# Side-chain swaps in an antibody Fv against TdcF

The target, reactive intermediate deaminase TdcF: MSDSQVIRTDAAPAPAHTFSQGIRKGGMLQVSGQGPMDPETNKYIGEGDVRAQTRRTLENVKAILAAGGAGVEDVLMFRVYLTKREDFAAMNEVYGEFIAENVKSDQLPCRTTVFVDLPHEVMLVEIDALAVVG

The starting Fv: VH: EVQLVQSGAEVKKPGASVKVSCKASGYNLTEHSLHWVRQAPGQGLEWIGYILLELGKITYRRKFQGRVTMTADTSTSTVYMELSSLRSEDTAVYYCARLVRDGGPGDRDYWGQGTLVTVSS VL: DVQVTQSPSSLSASVGDRVTITCRSSQSVELPDGIQFLSWYLHKPGKAPQLLIYEASIRASGVPDRFSGSGSGTDFTLTISSLQPEDFATYYCQQQFSRIWTFGQGTKVEIK

Computed backbone of the complex, before any changes:
């Protein structure tokens, strides 16, 4: 059994005491759901602006992937959580730009998108990721 | 175990530059910010700035903007802080530090031993 | 930038005295989950700063029980319940809410 590795980077928002930014075990890397928090200031950004929030959220996921030895090209599955149906198209455009910037092959990751409430009123989007490395 | 080991004391003339090194071991230098702090004789602790290699982010306190440069060599796990156009008031002990920002495992501060920089004519 | 201001700037005290130092930040240093990113340091000449309290109220490992921290949001207090000879030093509060650190001006605790 390979040891699990807790991923902790200052390049992503500080996690709460009850979860890790990410866990790597046996070649799998799970990134906890990220929100649109600026990791330098620890404040949510982009109130009312799902495009800015999606970009910030994806960059936070990317930073945790990198700290775990993965790139966006190693992601199997992104899970996207939105609070408003009208935000889907805008989120999807930013997501597409992010994928084009970071995935150079035709092998795009899987994705699931759902609509839910999120823990903080400012949050319009949350995203987690599962990657396989090695 | 995490260690930060700094280069030795320096004596410089006004107008010169000094480059202080901080070698990190026991953790991945790229994943955590590394900060520089100094204390001049009779003065309080003064934050200079930080480097965070994973983001390619460097931030300097405004007072030092234009005179300080931070660089890193990841192959040796070493960060450098260079201060140019030295003045007598730059005489201080310079520290590198990595501090705990939340309550996760391994939550202690790590400080280098300090590097005395003396600026005298 | 988040500014922190300490009070008093110096004090004289005797061994056994209770000492209280306050720190006020210009903005809340509280994260959404309630973590207070404010630390207290002890500093003596010739030594690196020594962490006493982190997250406003948690003693660092090896720090004696006589040191305690309290407060939330913008107002914080360091208390030394019974001052010892080794406690004569300068104390700093420091906000770690962001990577742009701010130290208080320091409080020098001197022997009376």
């Amino acid at each position: 059994m390979s040891d699990s590795q807790v991923i902790r980077t200052d390049a992503a928002p500080a996690p709460a005491h009850t979860f890790s930014q990410g866990i790597r075990k046996g070649g799998m890397l799970q990134v906890s759901g990220q929100g649109p928090m600026d990791p330098e200031t620890n404040k949510y950004i982009g109130e009312g602006d799902v495009r800015a929030q999606t970009r910030r959220t994806l960059e936070n996921v990317k930073a945790i992937l990198a700290a775990g030895g993965a790139g966006v090209e190693d992601v199997l599955m992104f899970r996207v959580y939105l609070t408003k149906r009208e935000d889907f198209a805008a989120m999807n455009e930013v997501y597409g730009e992010f994928i084009a910037e970071n995935v150079k092959s035709d092998q795009l990751p899987c994705r699931t998108t759902v609509f839910v409430d999120l823990p903080h009123e400012v949050m319009l989007v949350e995203i987690d990721a599962l990657a396989v490395v090695g | 175990e995490v260690q930060l080991v700094q280069s030795g004391a320096e004596v410089k003339k006004p107008g010169a530059s000094v480059k202080v090194s901080c070698k990190a071991s026991g953790y991945n230098l790229t994943e955590h910010s590394l900060h520089w702090v100094r204390q001049a004789p009779g003065q309080g602790l003064e934050w200079i700035g930080y480097i965070l290699l994973e983001l390619g982010k460097i931030t300097y306190r405004r007072k030092f903007q234009g005179r300080v440069t931070m660089t890193a060599d990841t192959s040796t796990s070493t960060v450098y802080m260079e201060l140019s156009s030295l003045r007598s008031e730059d005489t201080a002990v310079y520290y590198c530090a990595r501090l705990v920002r939340d309550g996760g495992p391994g939550d202690r501060d790590y400080w280098g031993q300090g590097t005395l920089v003396t600026v005298s004519s | 930038d988040v500014q922190v201001t300490q009070s008093p700037s110096s004090l004289s005290a005797s061994v056994g005295d209770r000492v209280t130092i306050t720190c006020r930040s210009s903005q809340s240093v509280e994260l959404p989950d309630g973590i207070q990113f404010l630390s207290w340091y002890l500093h003596k000449p010739g030594k690196a700063p020594q962490l006493l309290i982190y997250e406003a109220s948690i003693r660092a490992s090896g720090v004696p029980d006589r040191f305690s921290g309290s407060g939330s949001g913008t107002d914080f207090t360091l208390t030394i319940s019974s001052l010892q000879p080794e406690d004569f030093a300068t104390y700093y509060c420091q906000q770690q809410f962001s990577r742009i650190w701010t130290f208080g001006q320091g409080t020098k605790v001197e022997i009376k």

Binder residues carry H: (heavy) or L: (light) and are numbered sequentially along each chain; unprefixed residues are the target's. The site is mostly loops. The heavy chain meets Arg8 to Ala11 and a helix bearing Ala63 and Ala67, the light chain meets Ala16, His17, Met37 to Lys43 and His120, and both reach Glu40.

Every structure and outcome here is computed, with nothing measured in a lab. Each candidate is compared with the parent sequence, the best design so far.

## L:glutamine 27 to tryptophan

Q: Does this swap weaken predicted binding?

A: Yes, it does. In the parent sequence, L:Gln27 in CDR-L1 hydrogen-bonds to Lys43. Tryptophan lacks the amide oxygen that can accept such a bond, a plausible cause, though the candidate cannot be placed reliably on the target.

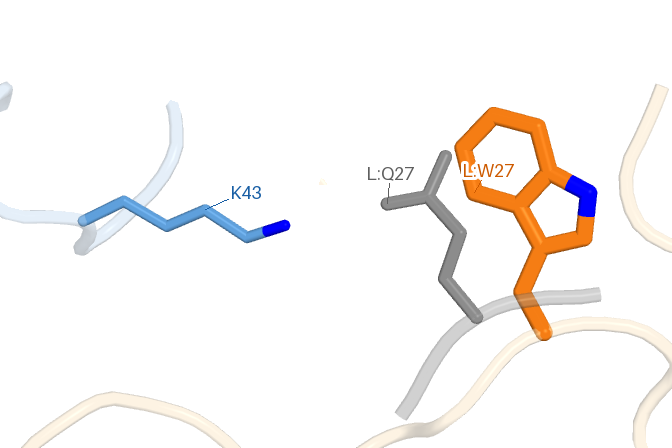
L:glutamine 27 to tryptophan near Lys43, with the old side chain gray, the new one orange and the target blue. Here and below, any dashes link polar atoms that lie close in one sampled model; the text counts only contacts that most of the models share.

## L:proline 32 to serine and L:serine 98 to arginine

Q: Is the predicted binder better, worse or equivalent?

A: Worse. L:Pro32 rests against Met37 and His120, while L:Ser98 only grazes Glu40 and Thr41. Losing proline's rigid, nonpolar ring may matter, but the candidate's pose is uncertain and the bulky arginine could also be responsible.

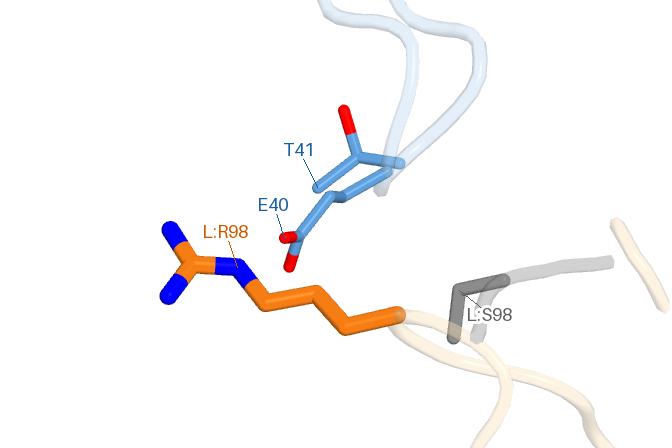
L:serine 98 to arginine, with Glu40 and Thr41.

## L:proline 32 to threonine and L:phenylalanine 97 to glutamine

Q: Frankly, is this pair bad news for binding?

A: Yes, predicted binding suffers. The swaps remove the proline beside Met37 and His120 and the aromatic ring against Lys43, at a position whose backbone bonds to Asn42. Polar replacements may cover these surfaces less well, but no dependable pose confirms it.

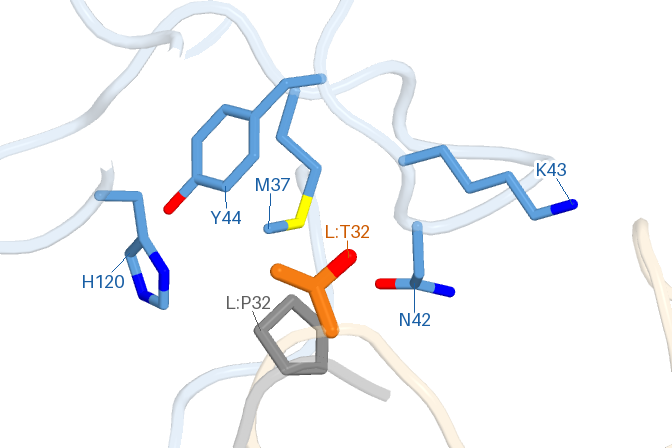
L:proline 32 to threonine, with Met37, Tyr44 and His120.

## H:leucine 55 to valine

Q: Does this swap weaken predicted binding?

A: No, it strengthens it. Both side chains touch Ala11, so the shorter one suffices there. Elsewhere L:Ile100 gains contact with Glu40, and H:Glu31 loses its backbone bond to Thr9. These contacts do not clearly explain the gain. Valine is carried forward.

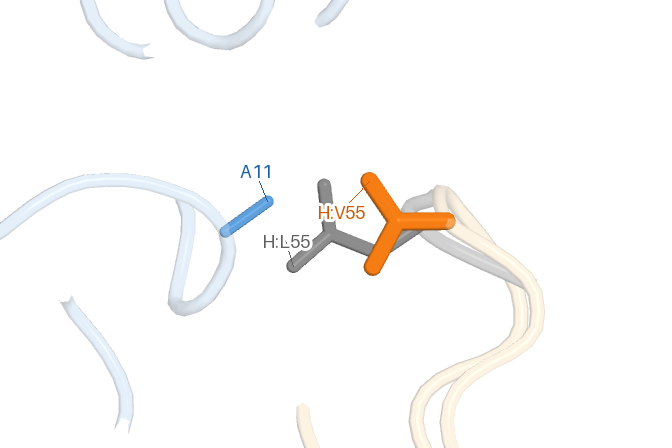
H:leucine 55 to valine, with Ala11.

## H:aspartate 102 to serine and L:arginine 99 to proline

Q: How does this candidate compare: better, worse or equivalent?

A: It is a far worse binder, as modelled. H:Asp102 lies against Arg8, while L:Arg99 bonds to the backbone of Asp10 and pairs backbone to backbone with Glu40. Proline has neither arginine's reach nor a backbone NH, which may undo those bonds. With two swaps and no reliable pose, that remains an inference.

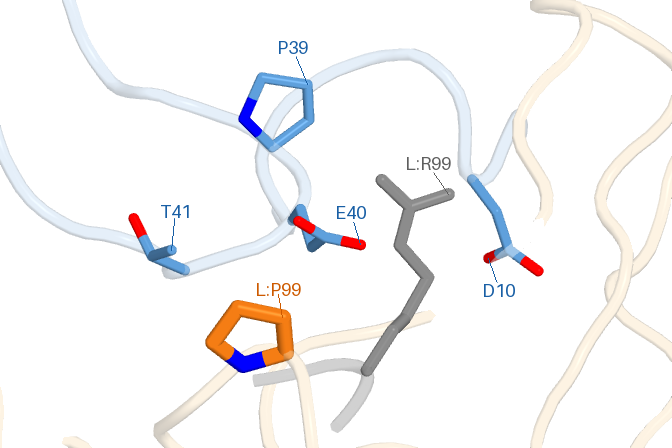
L:arginine 99 to proline, laid onto the parent's pose, with Asp10, Pro39, Glu40 and Thr41.

## H:glutamate 54 to tyrosine and L:isoleucine 35 to leucine

Q: Are these swaps bad news for binding?

A: Yes, computed binding drops. H:Tyr54 keeps the Ala11 contact and reaches Ala63 and Ala66, but gives up glutamate's hydrogen bond to Thr9. L:Leu35 touches Ala16 and His17 as isoleucine does. H:Glu31 gains bonds to Thr9 and L:Ile100 leaves Glu40, so the mixed contacts offer no clear cause.

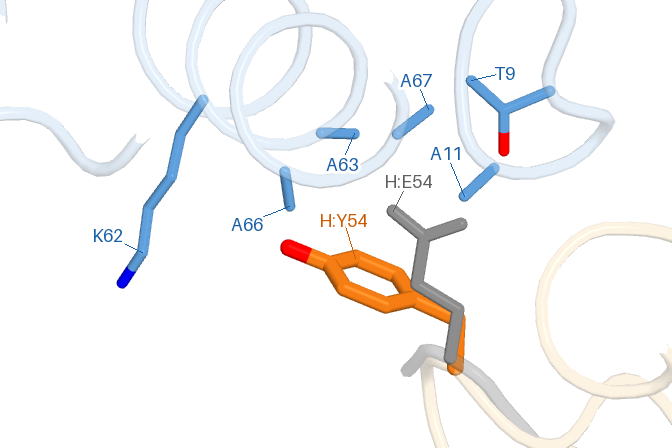
H:glutamate 54 to tyrosine, with Thr9, Ala11, Ala63 and Ala66.

## H:leucine 52 to tyrosine and L:glutamine 27 to isoleucine

Q: Does this pair weaken predicted binding?

A: Yes, severely. H:Leu52 fits against Asp10 and Ala11, where tyrosine may be too large, and isoleucine cannot reproduce the hydrogen bond from L:Gln27 to Lys43. The candidate finds no convincing pose, and either swap could be responsible.

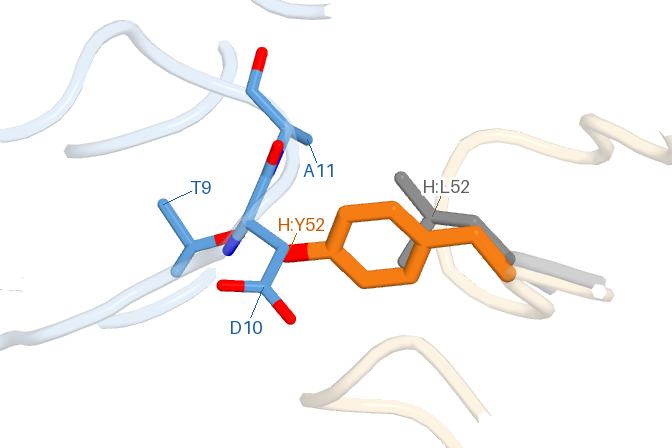
H:leucine 52 to tyrosine, laid onto the parent's pose, with Thr9, Asp10 and Ala11.

## H:serine 33 to arginine and L:leucine 31 to asparagine

Q: Is the predicted binder better, worse or equivalent?

A: Better. H:Arg33 loses serine's side-chain bond to Asp10, keeps the backbone one, and reaches across to the backbone of Pro39. L:Asn31 only brushes Asn42, where leucine makes fuller contact, and H:Lys57 gains a salt bridge to Glu40. Positive charge may suit this acidic patch, but neither swap is tested alone. Both are carried forward.

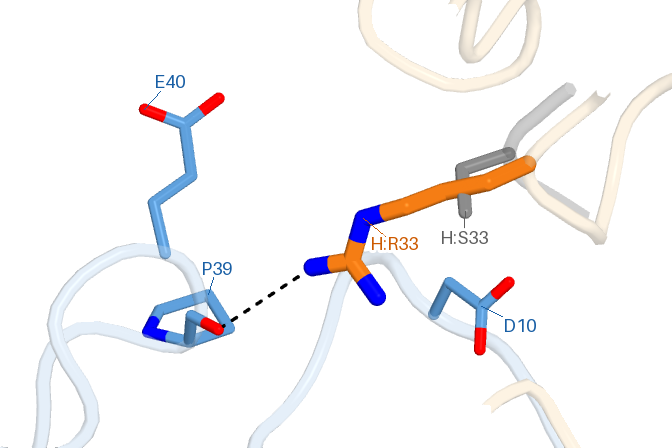
H:serine 33 to arginine, with Asp10, Pro39 and Glu40.

## H:aspartate 102 to glycine

Q: Plainly put, is this swap bad news for binding?

A: No, good news: predicted binding rises. In the parent sequence, H:Asp102 in CDR-H3 sits against Asp10, like charge beside like. Glycine removes that charge and bonds to Arg8 through its backbone. H:Arg101 also leaves Arg8 and bonds to the backbone of Pro39. Relief of repulsion is a likely explanation, and glycine is carried forward.

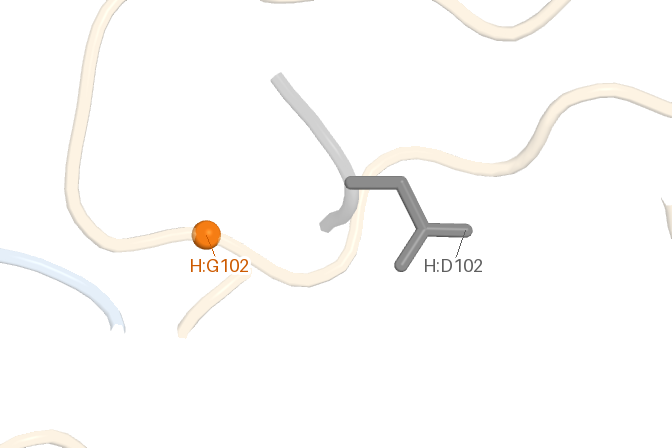
H:aspartate 102 to glycine, with the parent laid onto the candidate's pose and no target residue close enough to draw.

## H:leucine 52 to tyrosine and H:glycine 104 to asparagine

Q: Do these swaps weaken predicted binding?

A: Yes, they do. H:Tyr52 stays against Asp10 and trades packing with Ala11 for a bond to its backbone. H:Gly104 skims Pro15, and asparagine merely skims Arg8. Both H:Glu31 and H:Arg33 lose their backbone bonds to Asp10, suggesting that added bulk displaces CDR-H1.

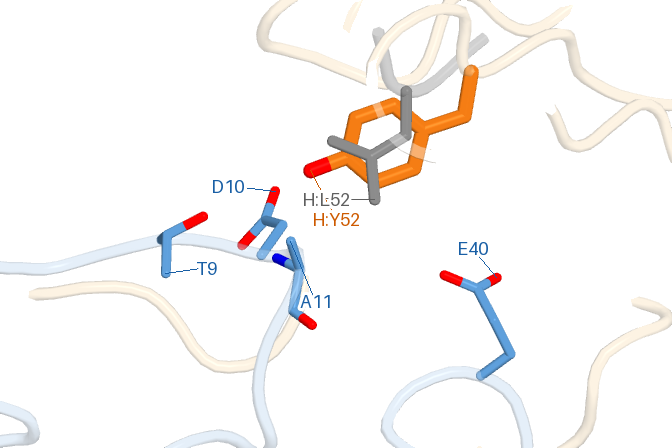
H:leucine 52 to tyrosine, with Thr9, Asp10, Ala11 and Glu40.

## H:histidine 32 to lysine and H:tyrosine 50 to isoleucine

Q: Is this candidate better, worse or equivalent?

A: Predicted binding is far worse. H:His32 lightly touches Arg8 and Asp10, and H:Tyr50 hydrogen-bonds to Glu40; neither replacement holds a lasting contact. The backbone bonds from H:Glu31 and H:Arg33 to Asp10 also vanish, so the pair appears to disturb two target loops at once.

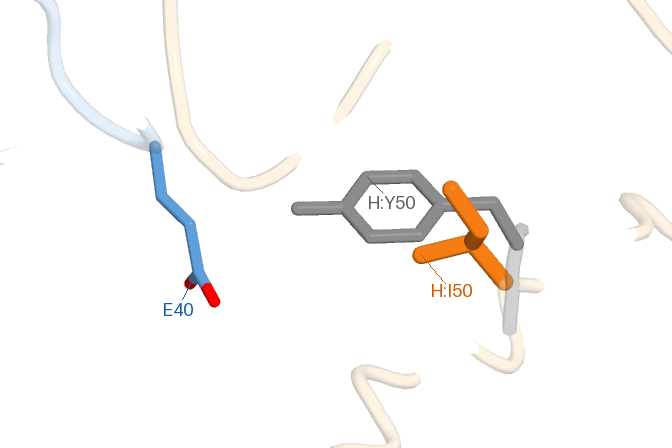
H:tyrosine 50 to isoleucine, with Glu40.

## H:arginine 33 to lysine and L:aspartate 33 to glutamine

Q: Is this pair bad news for binding?

A: Yes, modelled binding suffers. H:Lys33 keeps its own backbone bond to Asp10 but lacks arginine's salt bridge there and its bonds to the Asp10 and Pro39 backbones. L:Gln33 replaces aspartate's hydrogen bond to His120 with glancing contacts. Either loss could outweigh a new salt bridge from H:Asp107 to Arg8.

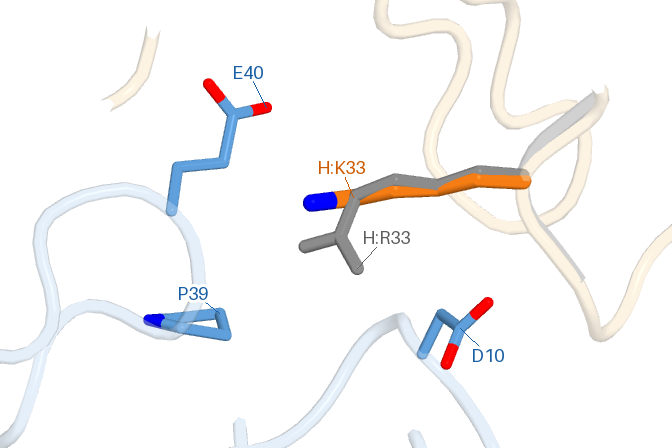
H:arginine 33 to lysine, with Asp10, Pro39 and Glu40.

## H:arginine 33 to serine and H:glutamate 54 to alanine

Q: Does this pair weaken binding?

A: No, predicted binding looks about the same. H:Ser33 retains only the backbone bond to Asp10, and H:Ala54 gives up Thr9 and Ala63 while just grazing Ala11. New contacts from H:Glu31 to Thr9 and H:His32 to Arg8 may compensate. Arginine seems dispensable in this setting, but the parent sequence stays.

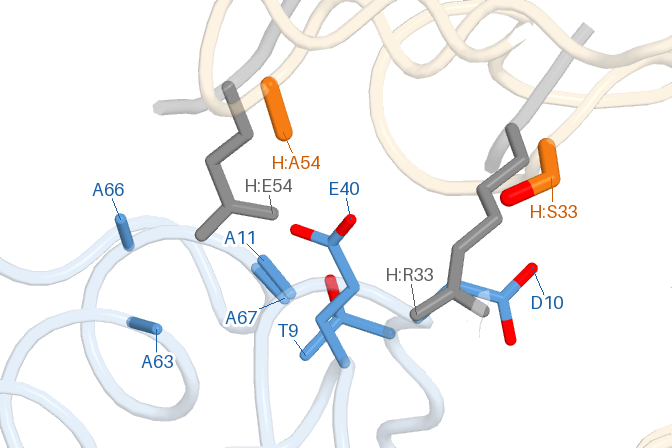
H:arginine 33 to serine and H:glutamate 54 to alanine, with Thr9, Asp10, Ala11, Glu40 and Ala63.

## H:arginine 33 to histidine and H:lysine 57 to arginine

Q: Is the predicted binder better, worse or equivalent?

A: Equivalent. H:His33 keeps the backbone bond and packing with Asp10, loses arginine's other bonds, and hydrogen-bonds to Glu40. H:Arg57 adds a salt bridge to Glu40, which lysine only touches, but approaches the target's like-charged Arg56. Gains and losses may cancel, and the parent sequence stays.

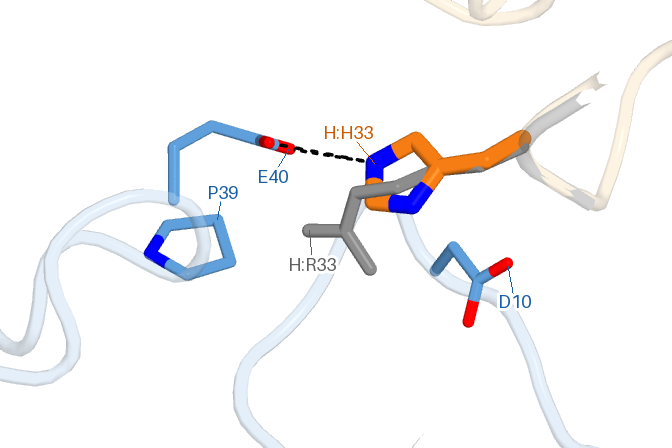
H:arginine 33 to histidine, with Asp10, Pro39 and Glu40.

## L:proline 32 to leucine

Q: Frankly, is this swap bad news for binding?

A: Yes, predicted binding falls. L:Pro32 now rests on Met37 and Tyr44; leucine keeps Tyr44 but trades Met37 for packing and a backbone bond with His120. Across the interface, H:Glu54 loses Thr9 and Ala63, and H:Val55 loses Ala11. Since leucine is also nonpolar, proline's shape probably matters, perhaps by setting how the Fv sits.

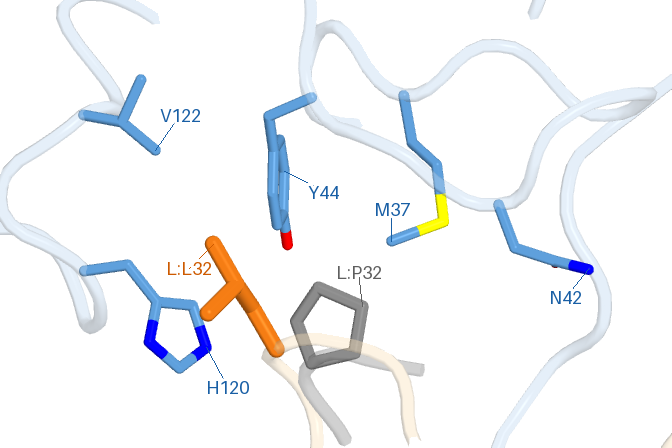
L:proline 32 to leucine, with Met37, Tyr44 and His120.

## H:histidine 32 to phenylalanine and H:glutamate 54 to alanine

Q: Do these swaps weaken predicted binding?

A: No, they strengthen it. H:Phe32 lies against Arg8 and Asp10, which histidine hardly reaches. H:Ala54 drops the bond to Thr9, but H:Glu31 takes up that partner, and H:Asp107 forms a salt bridge with Arg8. An aromatic face suits arginine's flat end, though without single swaps the credit cannot be divided. Both are carried forward.

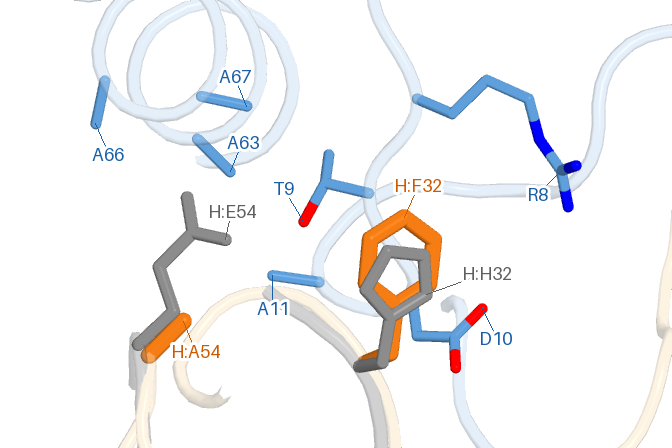
H:histidine 32 to phenylalanine and H:glutamate 54 to alanine, with Arg8, Thr9, Asp10, Ala11 and Ala63.

## H:glutamate 31 to aspartate

Q: Is this candidate better, worse or equivalent?

A: It is an equivalent binder, as computed. The shorter H:Asp31 loses the side-chain bond and packing with Thr9, but keeps the backbone bonds to Thr9 and Asp10 and the contact with Ala67. The backbone seems to do most of the work here. The parent sequence stays.

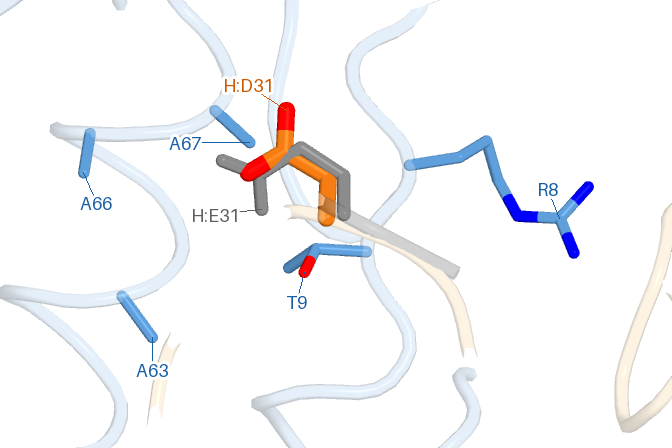
H:glutamate 31 to aspartate, with Arg8, Thr9 and Ala67.

## The swaps carried forward

The best design is the candidate with H:histidine 32 to phenylalanine and H:glutamate 54 to alanine, which also inherits H:Arg33, H:Val55, H:Gly102 and L:Asn31. It is predicted to bind far better than the start, with a confidently modelled interface.

Its sequence: VH: EVQLVQSGAEVKKPGASVKVSCKASGYNLTEFRLHWVRQAPGQGLEWIGYILLAVGKITYRRKFQGRVTMTADTSTSTVYMELSSLRSEDTAVYYCARLVRGGGPGDRDYWGQGTLVTVSS VL: DVQVTQSPSSLSASVGDRVTITCRSSQSVENPDGIQFLSWYLHKPGKAPQLLIYEASIRASGVPDRFSGSGSGTDFTLTISSLQPEDFATYYCQQQFSRIWTFGQGTKVEIK

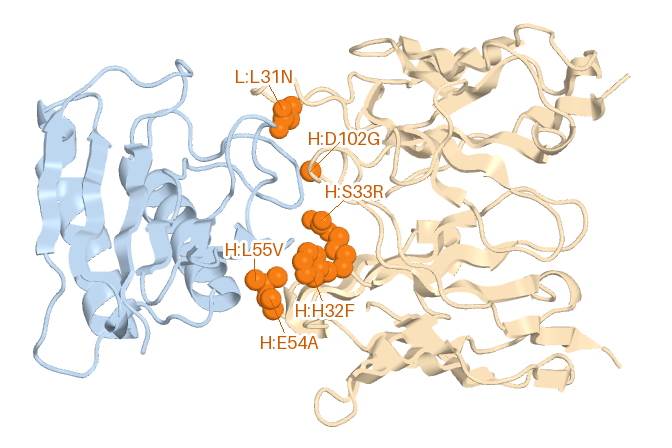
The whole final complex, with the target pale blue, the binder pale orange and side chains that differ from the start as orange spheres.

## What TdcF wants from a binder

The predictions favor CDR-H1 held along Arg8 to Asp10 by backbone bonds from H:31 and H:33. Either acid serves at H:31, and arginine, serine or histidine can serve at H:33, depending on the accompanying swaps. Around them, the favored arrangement has phenylalanine at H:32 and aspartate at H:107 meeting Arg8, leucine at H:52, small side chains at H:54 and H:55, and glycine at H:102.

Across the rest of the site, the favored design has polar partners in H:Tyr50 for Glu40, H:Arg101 for Pro39 and Asn42, L:Asp33 for His120 and L:Glu55 for His17. The rings of L:Pro32 and L:Phe97 cover Met37, Tyr44 and Lys43. Of these binder residues, only the proline is tested alone.

The predictions argue against an acid at H:102 beside Asp10, replacing L:Pro32, and hydrophobic residues at L:27. Less certainly, because the swaps come in pairs, they disfavor tyrosine at H:52 or H:54, lysine at H:32 or H:33, proline at L:99, and losing H:Tyr50, L:Asp33 or L:Phe97.